# Fitting a nanobody to a mixed surface on MqsR

Covering a hydrophobic side chain releases ordered water, whereas covering a charged one costs energy unless a partner replaces that water. The site studied here, on the mRNA interferase MqsR from Burkholderiaceae, posed both problems at once, with acidic, basic and nonpolar residues side by side on helices, loops and a strand. All structures and effects on binding below are informed guesses from structure prediction, not measurements.

Target sequence: MEKRTPHCKLLRIKALIETGKVRLTTSAVVGARQLGFTEREALDVVMSLTDLDFHKSMTTYADHTIWQDVYRPFTVHGDVYLKLTVIDGVLIVSFKER

Starting nanobody: QVQLQESGGGLVQPGGSLRLSCSASGSISNFFTLGWYRQALGKQRELVANIFPLGTTKYIDSVKGRFTISRDNAKNMVYLQMNSLKPEDTAVYFCNARTVGTRRSESGYDYWGQGTQVTVSS

Predicted starting complex, target first:
């Protein structure tokens, strides 16, 4: 399922990062490094997001109750595809080149 | 669009201290970097210090241990505490803020203050 509105507000996403309730996927670590970002810098990109960067929200294939918010910011290292998911109060970050 | 204005420059003796302030006309919370640059007479502008949203700071080697960048998002202020000043620190100091751009053709927008003079002389 897809929708044109964020499932989770950026304010909450940023608060989860600030309190350390965040995990980068293994593919996000690799993808960020390929673009020239450290893991911390990848989280700094998420911290700098605005609503203008929002693309869509979609459910996971495995669980239609879990929504993923997709952001597509243009960064100093190029276009980025971010997928942001909150599961049990923890933010899961997927980060790759678009 | 944000406007940046520096203050706190002046004349000090070697070993002295100054605190530079940068006032922003709007929110600084969403910039990818906030920073201080300096330009000595006849030289190119160089980075001095950056601060990132999660609090990571980066400094050039020549100022490490002497300078501290900080920010106050509630007041829209960026600071540079400069201790143990040396004659080679003499320069015009500029505040910088850089966004992460949303358009394909841009890496981000730089916003600059007009600069404040720091002179370290015996």
């Amino acid at each position: 399922m897809e929708k044109r509105t964020p499932h989770c507000k950026l304010l909450r996403i940023k608060a989860l990062i600030e309190t350390g309730k965040v995990r980068l996927t293994t593919s996000a670590v690799v993808g960020a490094r390929q673009l020239g970002f450290t893991e911390r810098e990848a989280l700094d990109v998420v911290m700098s997001l605005t609503d203008l960067d929002f693309h869509k929200s979609m459910t996971t294939y495995a669980d239609h109750t879990i929504w993923q918010d997709v952001y597509r910011p243009f960064t100093v290292h190029g276009d980025v595809y971010l997928k942001l998911t909150v599961i049990d109060g923890v933010l899961i970050v997927s980060f790759k080149e678009r | 669009q944000v406007q940046l204005q520096e203050s706190g420059g002046g004349l000090v003796q070697p070993g002295g201290s100054l605190r530079l302030s940068c006032s922003a006309s709007g929110s600084i919370s969403n910039f990818f970097t906030l920073g201080w640059y300096r330009q000595a007479l006849g030289k190119q502008r160089e980075l001095v210090a950056n601060i990132f949203p999660l609090g990571t700071t980066k400094y050039i080697d020549s100022v490490k241990g002497r300078f501290t960048i900080s920010r106050d998002n509630a007041k829209n202020m960026v600071y540079l505490q400069m201790n143990s000043l040396k004659p080679e620190d003499t320069a015009v100091y500029f505040c910088n803020a850089r966004t992460v751009g949303t358009r394909r053709s841009e890496s981000g927008y730089d916003y600059w203050g007009q600069g404040t003079q720091v002179t370290v002389s015996s």

Residues are numbered sequentially along each chain, not by an antibody scheme, and belong to the nanobody unless assigned to the target. Each trial was compared with the parent sequence, the best design up to that point.

## Trial 1

R104->Y, in CDR3, gave a poorer predicted binder. Arginine had formed a salt bridge with target D79, and the variant had no reliable pose. Losing the charge pair was a plausible cause, since tyrosine is neutral.

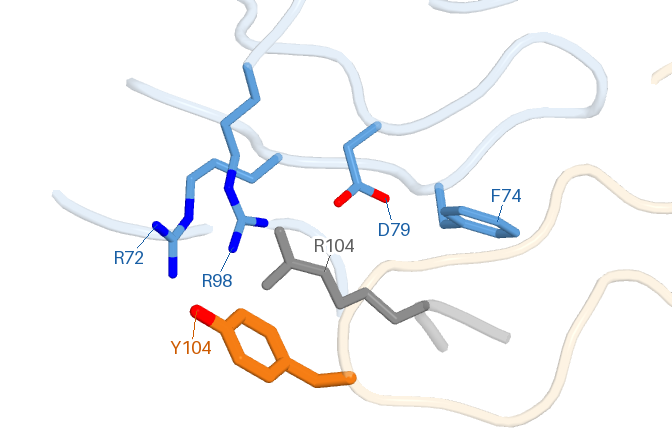
R104->Y overlaid on the parent's pose near target R72, F74 and D79, with the old side chain gray, the new one orange and target residues blue. Throughout, dashed lines are the polar contacts of just the one model drawn; only those that persist from model to model count as bonds in the text.

## Trial 2

F52->R and K58->H in CDR2, with V100->Y and R103->M in CDR3, were predicted to be harmful. In the parent, F52 lay against target D44, K58 paired with target E41, V100 touched target T75, and R103 grazed target F74. Mostly uncharged histidine would replace lysine poorly, but the variant's placement was uncertain and no single change could be blamed.

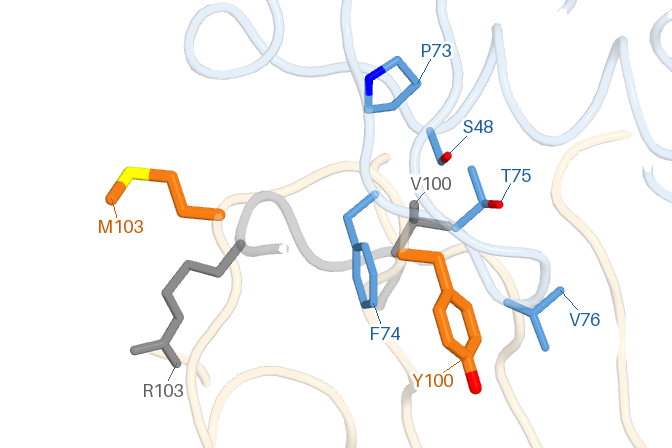
V100->Y and R103->M near target S48, F74 and T75.

## Trial 3

L54->I, in CDR2, made a poorer predicted binder. Leucine had nestled among target I17, L43, D44 and M47, its backbone hydrogen-bonding to target D44. Isoleucine is similarly hydrophobic but branches nearer the backbone, and it yielded no dependable pose. This suggested that shape mattered here.

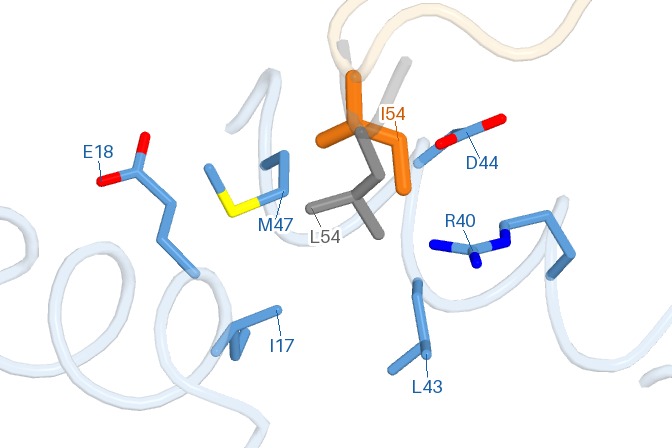
L54->I among target I17, L43, D44 and M47.

## Trial 4

The combination of N30->S, T56->Y, V100->T and S105->L was predicted to be harmful. N30, in CDR1, had hydrogen-bonded to target K14, and T56 to target R40, while S105 had no lasting contact. The changes put both bonds at risk and added polarity beside target T75, though the model could not settle on a complex.

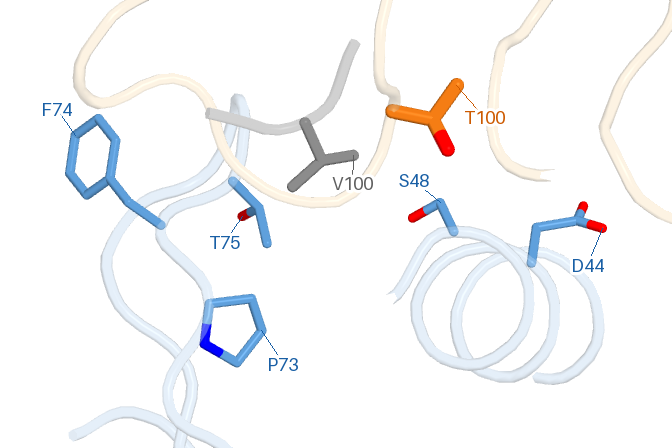
V100->T overlaid on the parent's pose near target S48 and T75.

## Trial 5

F52->K produced a better predicted binder and was carried forward. Like phenylalanine, lysine rested against target D44, but it also formed a salt bridge with target E41, which K58 gave up. V100 gained contact with target S48. A flexible, positively charged chain probably suited this acidic patch better than the ring had.

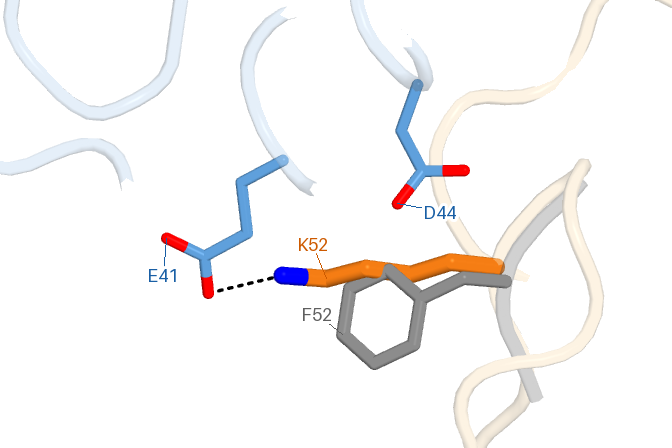
F52->K beside target E41 and D44.

## Trial 6

Together, P53->N, T56->D and G101->V were predicted to be very harmful. P53 had sat against target D44 and M47, T56 had bonded to target R40, and G101 had made a backbone-to-backbone hydrogen bond with target F74. No trustworthy pose remained. Proline restricts a backbone and glycine frees it, so either replacement might have reshaped a loop.

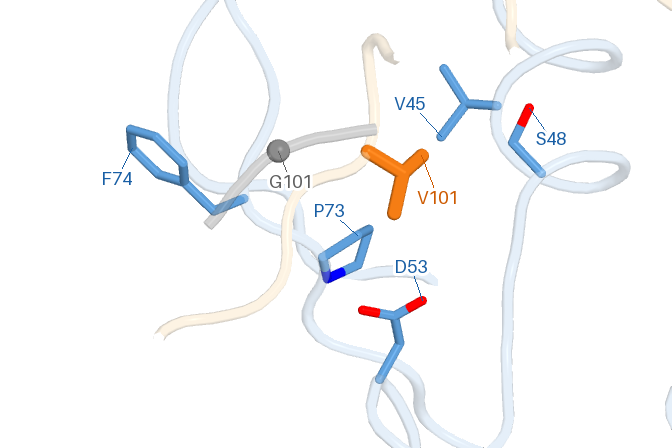
G101->V near target S48, P73 and F74.

## Trial 7

With F32->W, P53->Y and L54->H, the nanobody was a much poorer predicted binder. F32, in CDR1, had covered target D44, V45 and S48, and P53 and L54 lay along the same helix. Larger rings may have crowded it, although the variant could not be placed well enough to tell.

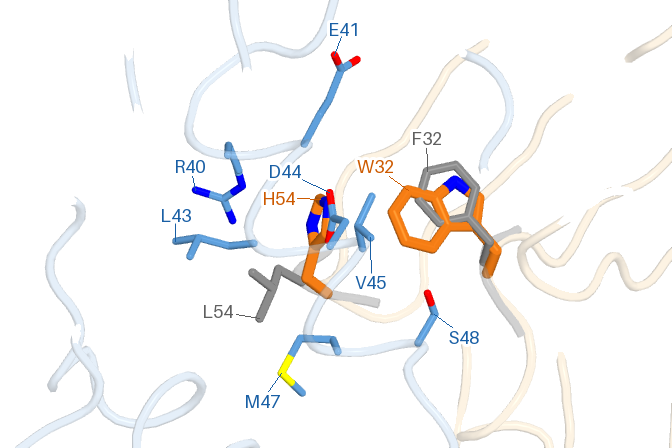
L54->H and F32->W overlaid on the parent's pose near target L43, D44, V45 and M47.

## Trial 8

F32->R, P53->H and T56->S were also predicted to be very harmful. Serine kept a hydroxyl that might have served target R40, but the other changes put polar groups where phenylalanine and proline had met target V45 and M47. That was a possible cause, with no credible pose to confirm it.

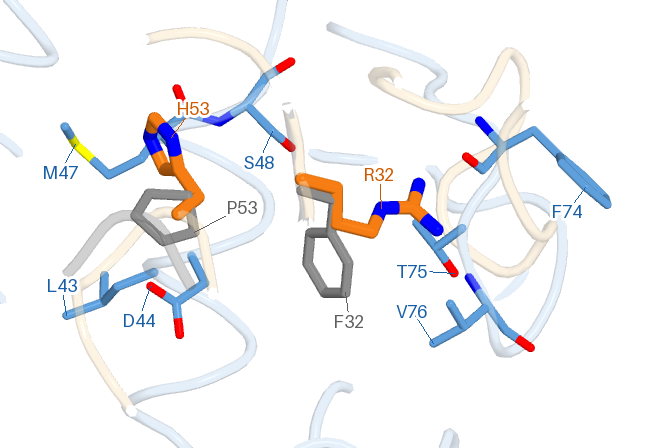
F32->R and P53->H overlaid on the parent's pose near target D44, M47 and S48.

## Trial 9

A far poorer predicted binder came from S29->G, P53->G and L54->F. S29 had only brushed target M47, whereas P53 and L54 had fitted closely against it. The new interface was unresolved; a looser CDR2 carrying a bulkier side chain may have lost that fit.

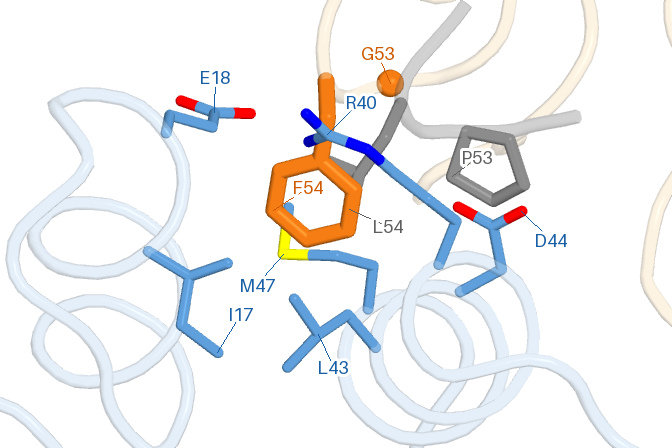
L54->F and P53->G near target I17, L43, D44 and M47.

## Trial 10

L54->G, G101->D and T102->R were predicted to do great harm. Glycine removed the side chain that had reached target I17, L43 and M47. The other changes added charges near target F74, which G101 had bonded to and T102 had skimmed. Without a firm pose, these effects could not be separated.

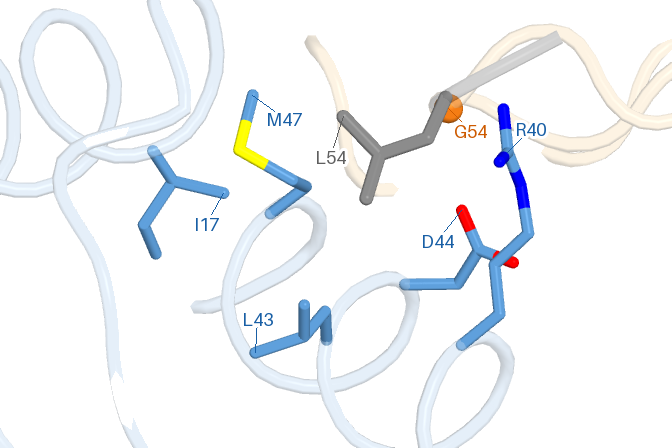
L54->G overlaid on the parent's pose near target I17, L43 and M47.

## Trial 11

T56->G, V100->L and G101->R were predicted to be helpful, and all were kept. Leucine retained valine's contacts with target S48 and T75 and also reached target V45. R101 preserved the backbone bond to target F74 and added packing against it, so glycine was not essential there. G56 lost the hydrogen bond to target R40, a loss the extra packing may have outweighed.

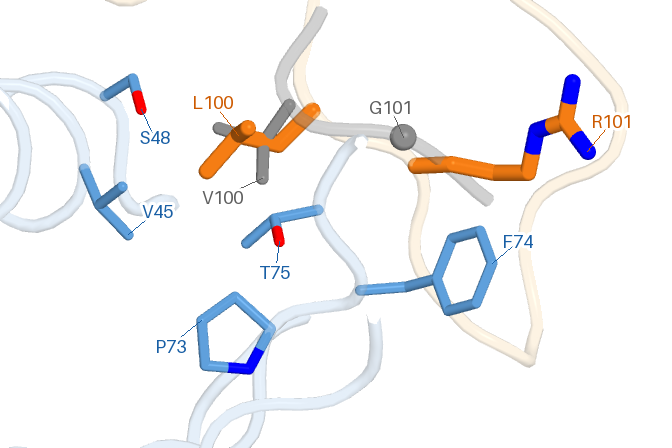
V100->L and G101->R near target V45, S48, F74 and T75.

## Trial 12

R101->G, S105->N and E106->R gave a better predicted binder, which became the parent sequence. The restored glycine kept the backbone bond to target F74 but gave up the packing. R106, unlike the unengaged glutamate before it, lay against that residue and formed a salt bridge with target D79. Position 105 stayed free of steady contacts. Arginine may have been better placed at 106, though this was not tested alone.

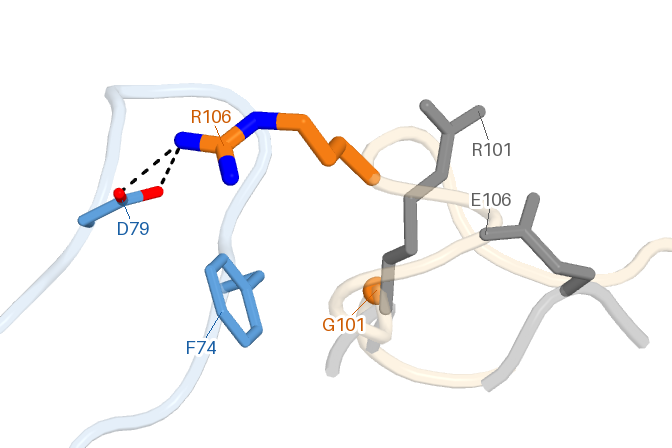
R101->G and E106->R near target F74 and D79.

## Trial 13

K52->L, T99->S, S107->R and Y109->D were predicted to be helpful and were carried forward. Leucine packed against target E41 and D44, giving up lysine's salt bridge, while the other changed positions had no stable contacts before or after. N30 gained contact with target T50, L54 and L100 added packing on target D44 and T75 respectively, and R103 left target F74. The contacts did not clearly explain the gain, but a charge at 52 appeared dispensable.

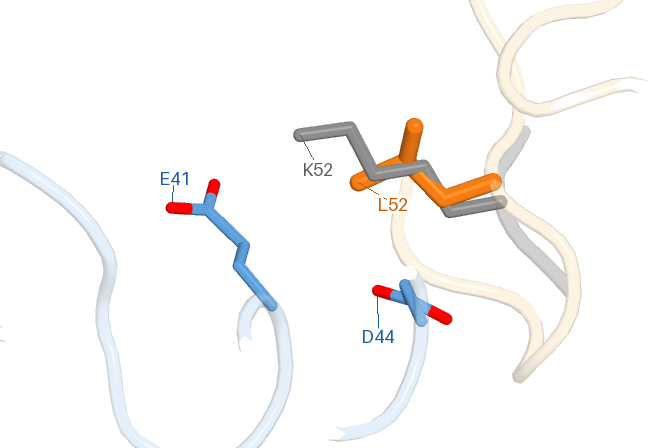
K52->L beside target E41 and D44.

## Trial 14

L54->D, G101->T, T102->M and R103->Y made a much poorer predicted binder. In the parent, G101 bonded to target F74, T102 touched target L52, and R103 sat near the like charge of target R72. Any relief of that repulsion may have been overwhelmed by placing aspartate among hydrophobic residues and beside target D44. The variant's pose was unreliable.

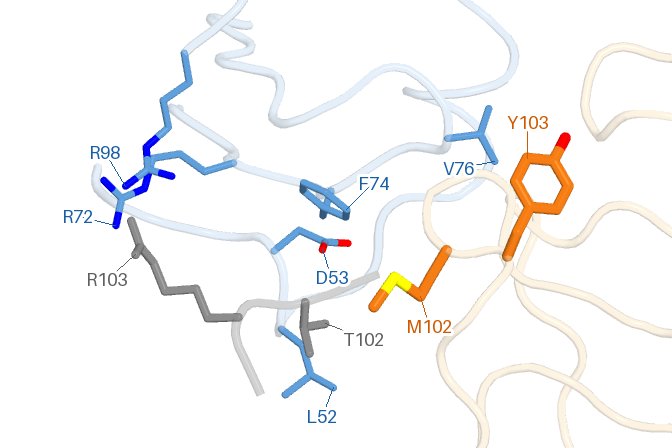
R103->Y and T102->M overlaid on the parent's pose near target L52, R72 and F74.

## Trial 15

The set S29->I, N30->T, F32->M and G56->A was predicted to be very harmful. S29 and G56 had been peripheral, but N30 had engaged target K14 and T50, and F32 had spanned target D44, V45 and S48. No convincing complex emerged, perhaps because threonine lacked the amide's reach or methionine the ring's flat face.

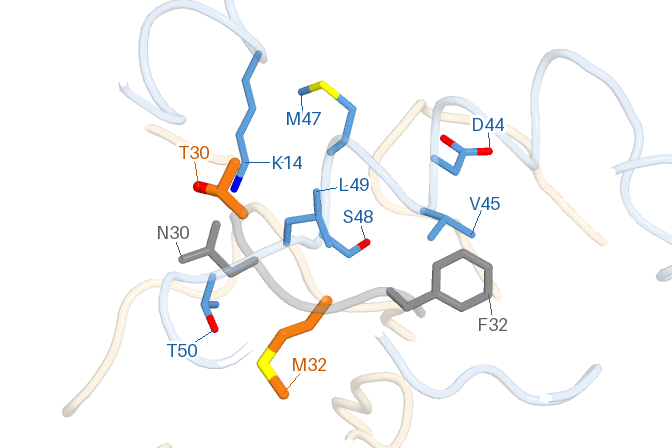
N30->T and F32->M overlaid on the parent's pose near target K14, V45, S48 and T50.

## Trial 16

L52->Y, L54->Y, L100->I and T102->N yielded a far poorer predicted binder. The CDR2 leucines had flanked target D44, L100 had contacted target V45, S48, P73 and T75, and T102 had touched target L52. The model found no secure placement. Another misfit at 54 was plausible, but the other changes could have contributed.

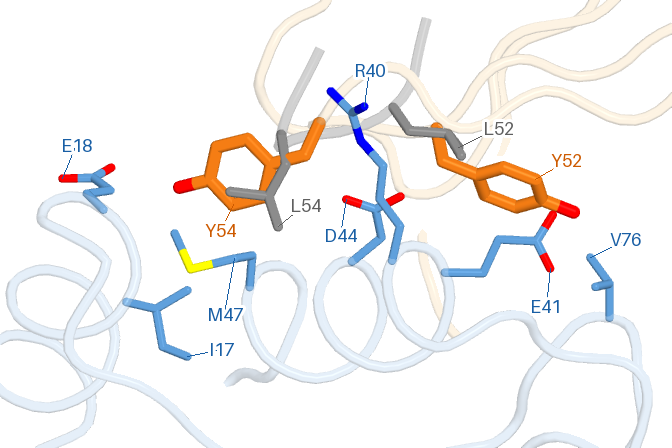
L54->Y and L52->Y near target I17, E41, D44 and M47.

## Trial 17

S29->K, G56->T, N105->S and R106->E were predicted to be harmful. K29 grazed target L11 as well as target M47, T56 recovered the hydrogen bond to target R40, and position 105 remained unengaged. Glutamate at 106 lay against target F74 as arginine had. These contacts did not explain the decline, although a negative charge near target D79 may have been unfavorable.

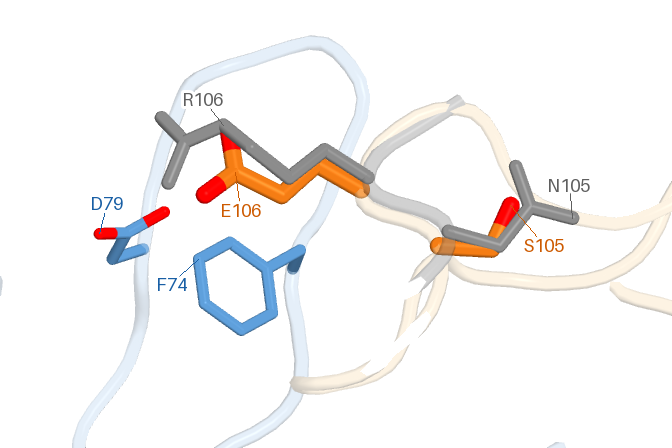
R106->E and N105->S near target F74 and D79.

## The resulting design

The best design came from trial 13. It was a far better predicted binder than the start, with a confidently modelled interface, and carried F52->L, T56->G, T99->S, V100->L, S105->N, E106->R, S107->R and Y109->D.

Final nanobody: QVQLQESGGGLVQPGGSLRLSCSASGSISNFFTLGWYRQALGKQRELVANILPLGGTKYIDSVKGRFTISRDNAKNMVYLQMNSLKPEDTAVYFCNARSLGTRRNRRGDDYWGQGTQVTVSS

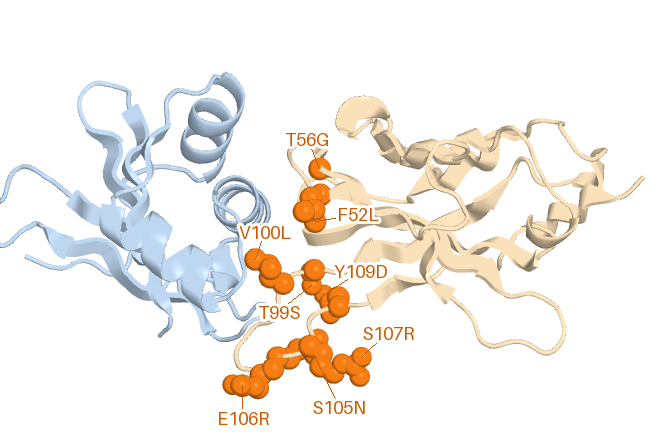
The whole final complex, with the target pale blue, the nanobody pale orange and side chains that differ from the start as orange spheres.

## What this target wants

The predictions favored close nonpolar packing along the target helix bearing D44 and M47. They favored leucine at nanobody position 54, reaching target I17, L43 and M47 while its backbone bonded to target R40 and D44. Around it, the preferred design kept proline at 53, an aromatic ring at 32 and an amide at 30 for target K14, although these were only changed in groups. Position 52 accepted an unbranched lysine or an aliphatic leucine over target E41 and D44.

In CDR3, the predictions favored leucine at 100 between target V45 and T75, a backbone bond from 101 to target F74, and arginine at 106 against that same residue. Salt bridges were less consistent, and none persisted in the final interface.

The predictions argued against replacing L54, even with isoleucine, against tyrosine at 104 in the starting design, and against altering several of the residues at 30, 32, 53 and 54 at once.